The target is a PAS domain-containing protein from Ferruginibacter, possibly a single domain of it: MELTSNKNCKAPLLSWDIFCITYNSLMKDAEKHQQSALAIKQIALLNKWSKQQTKEAVENIQQYVIVVTDHLQRISYTGKGFQEMTGYSFEEAKGRNPKFLQGIATNKENTQAVRQQLYQKESTEIILENYRKNGEQYLCKIIIKPIININNKLVNFIAYEKEIAA

The starting binder was a nanobody, numbered sequentially along its chain: QVQLQESGGGLVQPGGSLRLSCAASGRIPSDSSMSWFRQAPGKEREFVATARADGGRTFYADSVQGRFTVSRDNAKNTVYLQMNSLKPEDTAVYYCAIGERLGRIILLKYWGQGTQVTVSS

Predicted starting complex, target first:
Amino acid sequence: MELTSNKNCKAPLLSWDIFCITYNSLMKDAEKHQQSALAIKQIALLNKWSKQQTKEAVENIQQYVIVVTDHLQRISYTGKGFQEMTGYSFEEAKGRNPKFLQGIATNKENTQAVRQQLYQKESTEIILENYRKNGEQYLCKIIIKPIININNKLVNFIAYEKEIAA
Amino acid sequence: QVQLQESGGGLVQPGGSLRLSCAASGRIPSDSSMSWFRQAPGKEREFVATARADGGRTFYADSVQGRFTVSRDNAKNTVYLQMNSLKPEDTAVYYCAIGERLGRIILLKYWGQGTQVTVSS
């Protein structure tokens, strides 16, 4: 099997067309990964994250959908896979509190319990009964961490999210 | 506060069955979920199944759907995992977890020590 650019395709026409489509899809995925890493590094630089915090986030791009909020829990970044998992674009989510992904039924007392555990621990792991934009229910594993930067200020929250059942 | 004790693990041939149990001692939140996770060597711990409080839905990871059944005996504070049609890929340490349900949020608070399941000829 030949793994070449479109310029060097020499296979039979039908099989090569399928191969070229697959190859282009893989190249687009690699570009999205690189763009995600650059976006995270820019957020980290602007907010003065530690090198370890930045490294952890970049290393998790492939296995998790990453969501970053500011210190007021307004979404400032959604990573690779967010729209596929939730049905919302970044533009639809930008500036909103992630509570809209949990549905209207989640009240602030429930969110407060999660927040209290988060401040008592470096991270909080939860399972969320969540809903896509189209209303389909799914279970999402979420690992939430506060980002306390090198100046000892809370600047962001980062969430590592993974759909685990539908 | 709450202690979880898994049992029922062991060695089984491909295609076989095992039934795991996880008994909870201590005071369990009345609105809780009991879940099964597993971790194979060198892999991240992954979700398997969950049973909610009475009348709740069960959920299963895609890899076990149709082969595993989670059930709960509230009188005994025990969750079960019936594992049928076992495959070598099911080899892992299986963990029981209790989550406090806060609306749609399930806050995972208590974990068991795990029980080994090995599927091998």
């Amino acid at each position: 099997m030949e793994l070449t650019s479109n310029k060097n395709c020499k296979a039979p026409l039908l099989s090569w067309d399928i191969f070229c489509i697959t190859y282009n899809s893989l190249m687009k995925d690699a570009e999205k990964h690189q763009q995600s890493a650059l976006a995270i590094k820019q957020i980290a630089l602007l907010n003065k994250w530690s090198k370890q915090q930045t490294k952890e986030a970049v290393e998790n791009i492939q296995q998790y959908v990453i969501v970053v909020t500011d210190h007021l829990q307004r979404i400032s970044y959604t990573g690779k896979g967010f729209q596929e998992m939730t049905g919302y674009s970044f533009e639809e989510a930008k500036g909103r509190n992630p509570k809209f992904l949990q549905g209207i039924a989640t009240n602030k007392e429930n969110t407060q319990a999660v927040r209290q555990q988060l401040y008592q621990k470096e991270s909080t792991e939860i399972i969320l009964e969540n809903y896509r934009k189209n209303g389909e229910q799914y279970l999402c594993k979420i690992i939430i961490k506060p980002i306390i930067n090198i100046n000892n200020k809370l600047v962001n929250f980062i969430a590592y999210e993974k759909e685990i059942a539908a | 506060q709450v202690q979880l004790q898994e049992s029922g693990g062991g060695l089984v041939q491909p295609g076989g069955s095992l039934r795991l149990s996880c008994a909870a001692s201590g005071r369990i939140p009345s609105d809780s979920s009991m879940s099964w996770f597993r971790q194979a060597p060198g892999k991240e711990r992954e979700f398997v199944a969950t049973a909610r409080a009475d009348g709740g839905r069960t959920f299963y990871a895609d890899s076990v759907q149709g082969r595993f059944t989670v059930s709960r005996d509230n009188a005994k504070n025990t969750v079960y995992l019936q594992m049928n049609s076992l495959k070598p890929e099911d080899t892992a340490v299986y963990y029981c977890a209790i989550g406090e349900r806060l609306g749609r949020i399930i806050l995972l608070k208590y974990w068991g020590q795990g029980t080994q399941v090995t599927v091998s000829s």

All structures and binding outcomes here were computed rather than measured.

## Step 1: position 106

The first mutation was I to V at position 106, in the binder's CDR3. The isoleucine packed against target strand residue I127 and shared a backbone hydrogen bond with it. Set against the starting baseline, the variant was indistinguishable in predicted binding and was not kept. Valine preserved both interactions and touched target E129, so the extra carbon seemed dispensable.

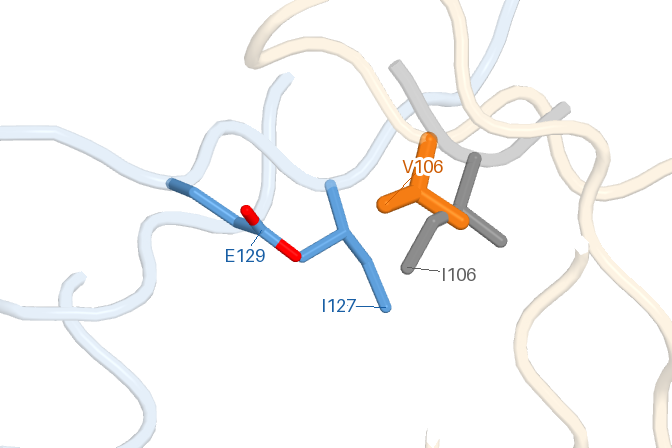
I to V at position 106 beside target I127 and E129, with the old side chain gray, the new one orange and target residues blue. Each close-up shows one of several predicted models, with close polar atoms joined by dashes; the text counts only contacts that most of the models share.

## Step 2: position 102

L to F at position 102 replaced a leucine that touched target helix residue N110 and made a backbone hydrogen bond with it. The interface was predicted to bind better, and this became the baseline. Phenylalanine lost that bond but covered target N110, A113 and V114, while binder L108 gained a backbone bond to target E125. The broad ring probably buried more of the helix's nonpolar surface.

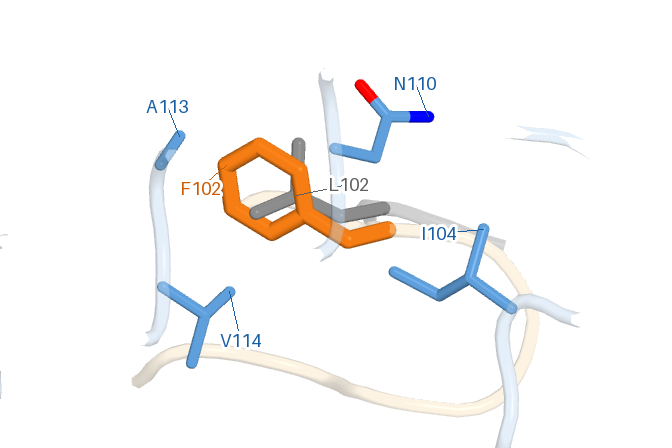
L to F at position 102, with target N110, A113 and V114.

## Step 3: position 106

I to L at position 106 altered a residue now resting against target I127 and E129. The binder was predicted to grip worse, and isoleucine stayed. Leucine kept its backbone bond and packing with I127 but lost E129. Unlike isoleucine and valine, it does not branch at the beta carbon, which may have made it less suited to strand pairing.

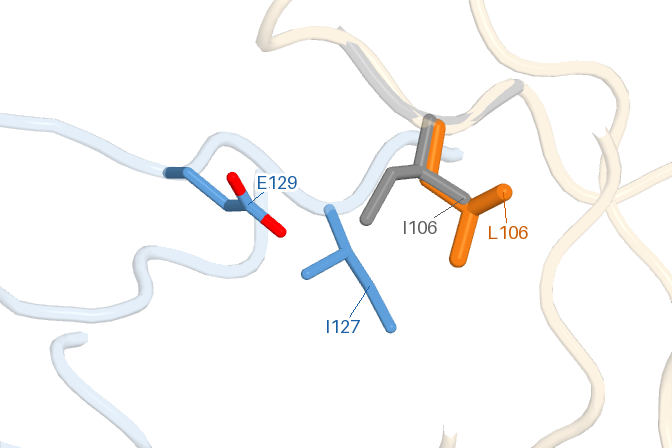
I to L at position 106, with target I127 and E129.

## Step 4: position 107

L to W at position 107 enlarged a side chain lying against target Q117. Compared with the baseline, predicted binding was inferior, and the mutation was dropped. Tryptophan reached target V114 as well as Q117, but the backbone bond between binder L108 and target E125 disappeared. Its bulk may have pried the neighboring backbone away.

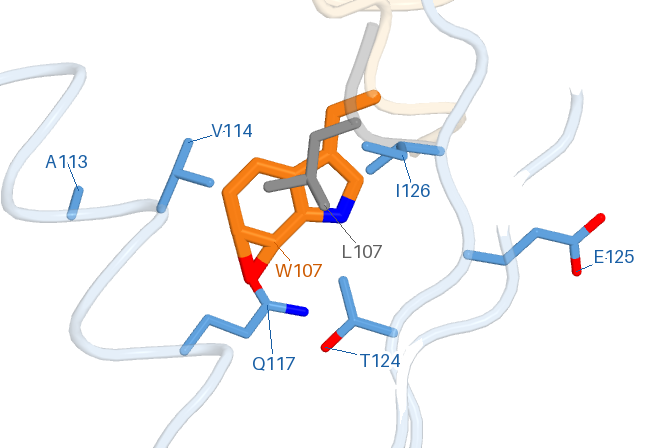
L to W at position 107, with target V114, Q117 and E125.

## Step 5: positions 104 and 108

This step combined R to D at position 104 with L to R at position 108. The arginine had touched target G103, E129 and Y131, pairing backbones with E129. The leucine had covered target E125 and I127, pairing backbones with E125. The interface was predicted to bind far worse, and both were discarded. No reliable binding arrangement emerged. Aspartate may have repelled E129, or arginine may have covered I127 poorly.

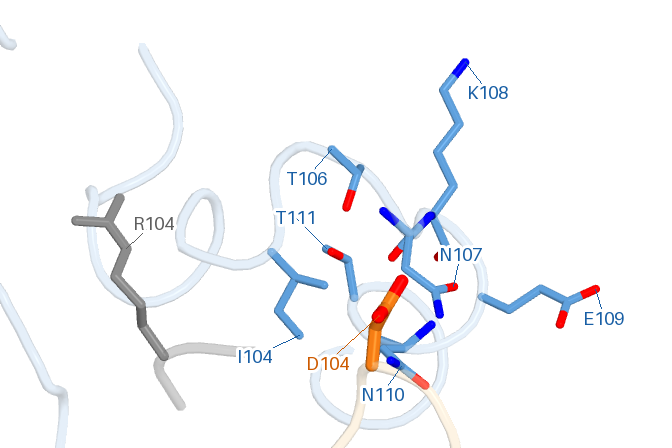
R to D at position 104, overlaid on the earlier design's pose, with target T106, N107 and N110.

## Step 6: positions 104 and 107

R to N at position 104 came with L to I at position 107, replacing the arginine beside target G103, E129 and Y131 and the leucine on target Q117. The binder was predicted to grip better, and both mutations entered the baseline.

Asparagine kept the backbone pairing and hydrogen-bonded to the backbones of target Q102 and E129. Isoleucine touched target V114 and Q117, and binder I105 gained target L128. A short amide plausibly suited the exposed backbone, and a compact hydrophobic group the helix, but their contributions could not be separated.

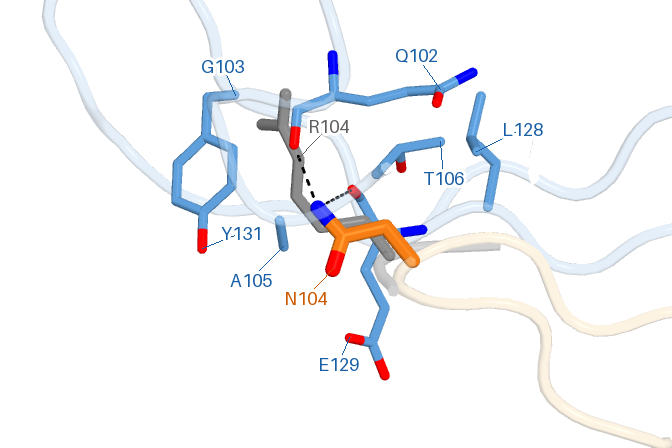
R to N at position 104, with target Q102, E129 and Y131.

## Step 7: positions 106 and 108

I to V at position 106 was paired with L to A at position 108, shortening two residues that flanked target I127 and also touched E129 and E125, respectively. Against the baseline, predicted binding was far inferior, and neither was kept. The variant could not be placed with confidence. Since valine had been tolerated earlier, suspicion fell on alanine, which would leave I127 less covered.

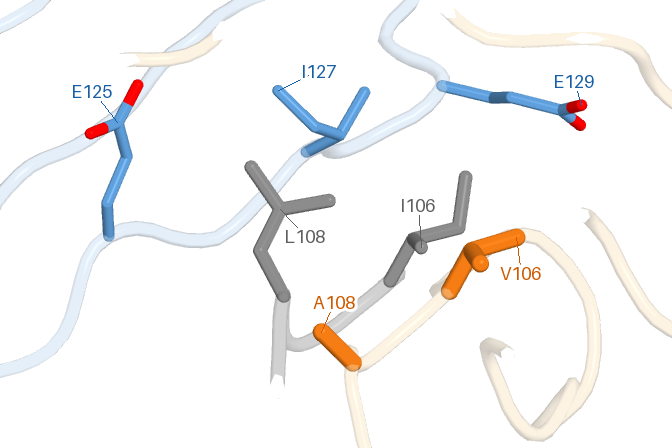
I to V at position 106 and L to A at position 108, with target E125, I127 and E129.

## Step 8: positions 101 and 108

R to S at position 101 and L to K at position 108 replaced an arginine salt-bridged to target E129 and the leucine over target E125 and I127. The interface was predicted to bind far worse, leaving the baseline unchanged. The modelled position of the binder was uncertain. Losing the charge pair, the nonpolar cover or both could have been responsible.

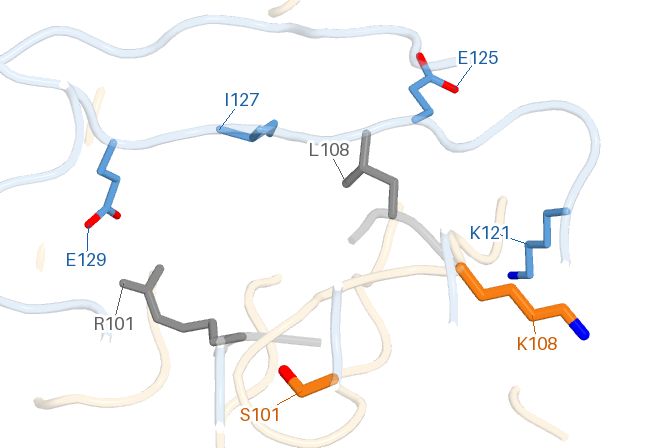
L to K at position 108 and R to S at position 101, overlaid on the earlier design's pose, with target E125, I127 and E129.

## Step 9: positions 35 and 59

S to P at position 35, in CDR1, accompanied F to A at position 59, in CDR2. The serine had grazed target I127, while the phenylalanine lay across target Q137, L139 and A165. The predicted grip was about the same, and neither was adopted. Proline packed against I127, alanine only brushed L139, and binder R45 gained a salt bridge to target E125. Gains may have offset losses, or the ring may have mattered little.

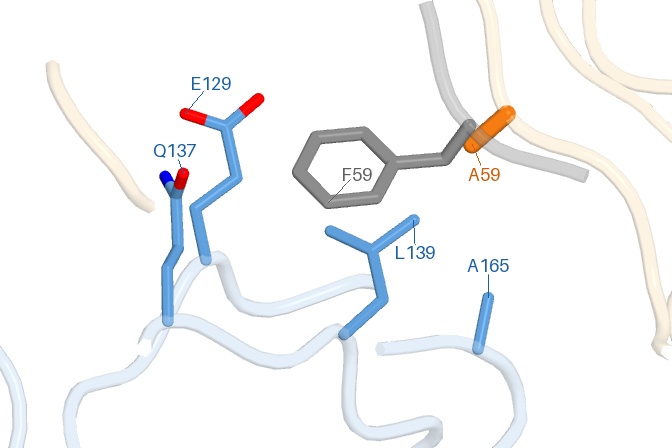
F to A at position 59, with target Q137, L139 and A165.

## Step 10: positions 102 and 105

F to L at position 102 was combined with I to N at position 105. The ring had covered target N110, A113 and V114, and the isoleucine had nestled among target Q102, V114, I126 and L128. Predicted binding was far inferior to the baseline's, and both were rejected. No dependable complex was obtained. Burying an amide among mostly nonpolar neighbors was probably costly, on top of losing the ring.

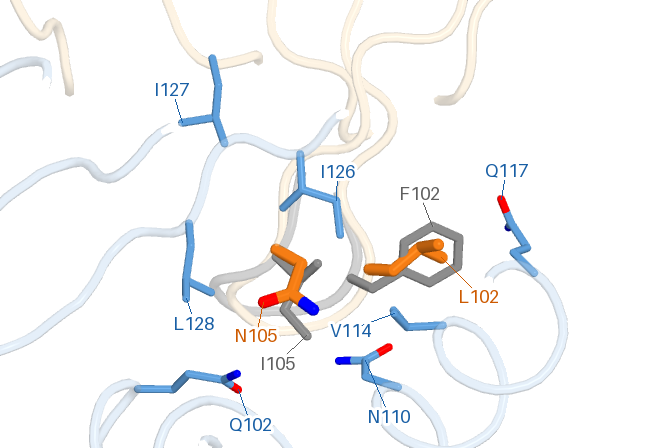
I to N at position 105 and F to L at position 102, overlaid on the earlier design's pose, with target V114, I126 and L128.

## Step 11: positions 102 and 108

F to L at position 102 was next paired with L to E at position 108, altering contacts with the target's N110 helix and its E125 and I127. The interface was predicted to bind far worse, and the baseline stood. The binder's placement was unresolved. Besides the lost ring, glutamate would have brought like charge near E125 and poor cover for I127.

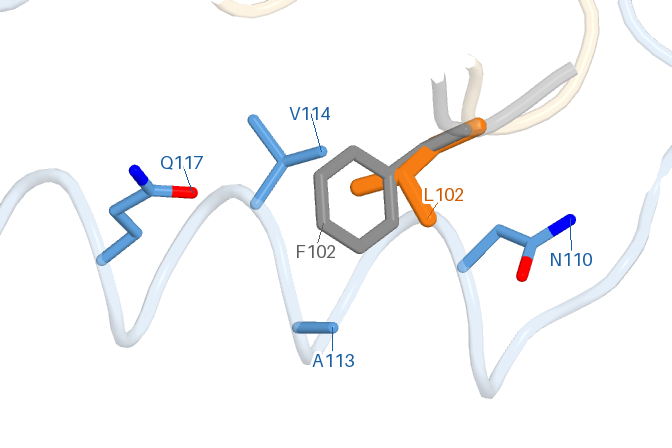
F to L at position 102, with target N110, A113 and V114.

## Step 12: position 106

I to V at position 106 was tried alone on the current baseline, where isoleucine touched target I127 and E129. The predicted grip was about the same, and isoleucine was retained. Valine kept the backbone bond to I127 despite losing the packing. This pointed to alanine at 108, alone or together with valine, as the problem in step 7.

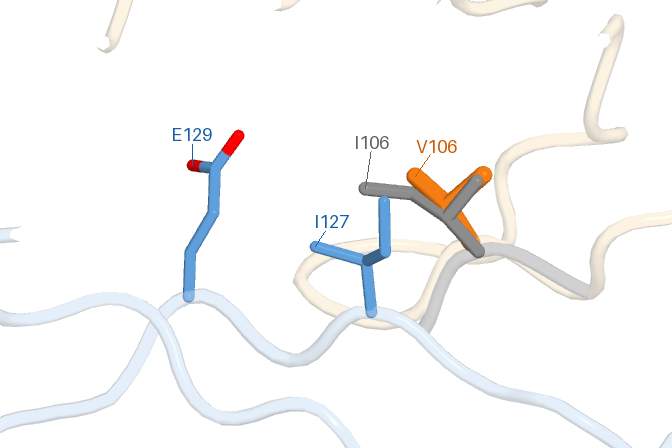
I to V at position 106, with target I127 and E129.

## Step 13: position 102

F to L at position 102, by itself, removed the ring from target N110, A113 and V114. Predicted binding was inferior to the baseline's, so phenylalanine stayed. Leucine regained the backbone bond to N110 but lost the other two residues, and binder I107 slipped off V114. The drop was smaller than in steps 10 and 11, suggesting that the mutations at 105 and 108 had added harm.

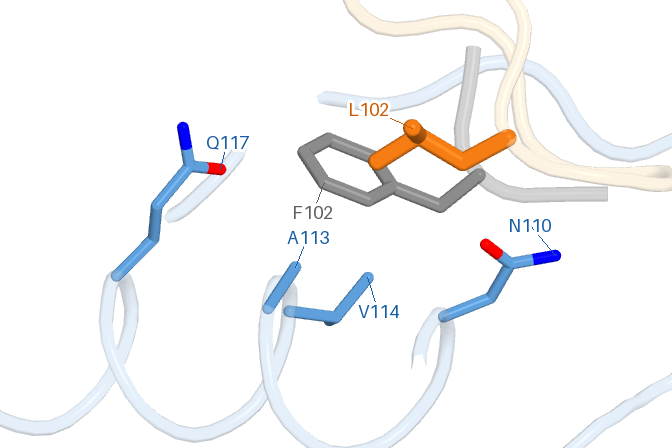
F to L at position 102, with target N110, A113 and V114.

## Step 14: position 102

F to M at position 102 put a flexible chain in place of the ring on target N110, A113 and V114. The interface was predicted to bind far worse, and methionine was discarded. It only skimmed N110 and A113, and binder I107 again lost V114. It apparently offered neither the ring's coverage nor the hold on N110 seen with leucine.

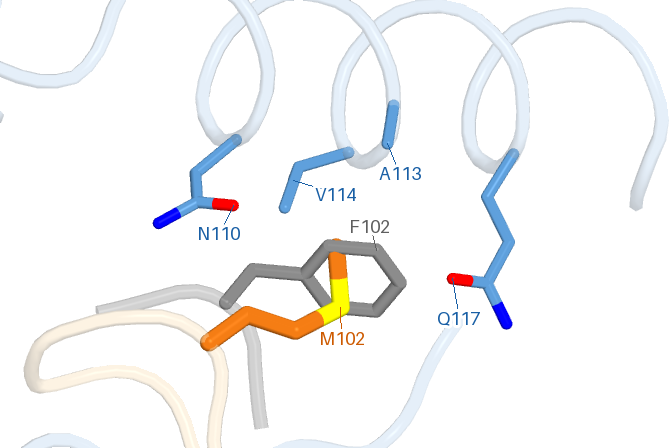
F to M at position 102, with target N110, A113 and V114.

## Step 15: position 57

R to S at position 57, in CDR2, replaced an arginine hydrogen-bonded to target Q137 and the backbone of target A166. The predicted grip was about the same, and the baseline was kept. Serine made no lasting contact, so those bonds probably added little, perhaps because water could replace them.

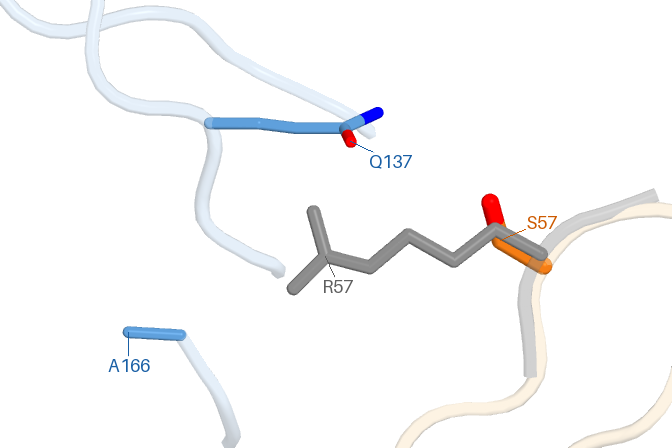
R to S at position 57, with target Q137 and A166.

## What the predictions favor

The best design came from step 6 and was predicted to bind far better than the start. It carried L to F at position 102, R to N at position 104 and L to I at position 107: QVQLQESGGGLVQPGGSLRLSCAASGRIPSDSSMSWFRQAPGKEREFVATARADGGRTFYADSVQGRFTVSRDNAKNTVYLQMNSLKPEDTAVYYCAIGERFGNIIILKYWGQGTQVTVSS

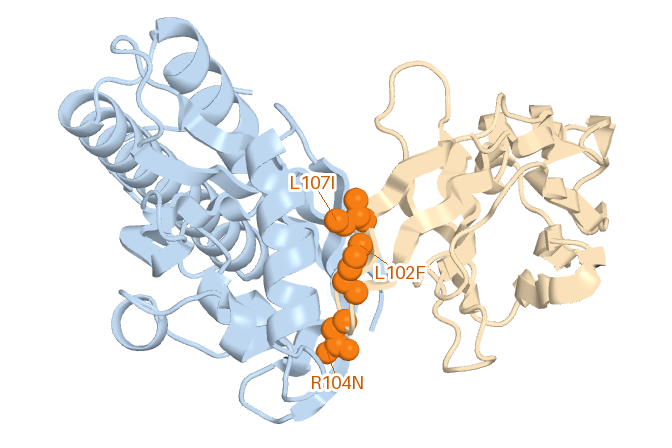
The final complex, with the target pale blue, the binder pale orange and side chains differing from the start as orange spheres.

The predictions favor a CDR3 whose residues 104, 106 and 108 pair backbones with target E129, I127 and E125, while 102, 105 and 107 cover the helix around target V114. They favor an aromatic ring at 102, isoleucine or valine at 106, and, as a pair, asparagine at 104 with isoleucine at 107. Hydrophobic residues at 105 and 108 and the salt bridge from binder R101 appear worth keeping, although they were changed only in combinations. Binder F37, F47 and E44 supplied further, untested contacts, while position 57 and possibly 59 were forgiving.

The predictions disfavor leucine and especially methionine at 102, leucine at 106 and tryptophan at 107. Less certainly, they argue against aspartate at 104, a polar residue at 105, and small or charged side chains at 108.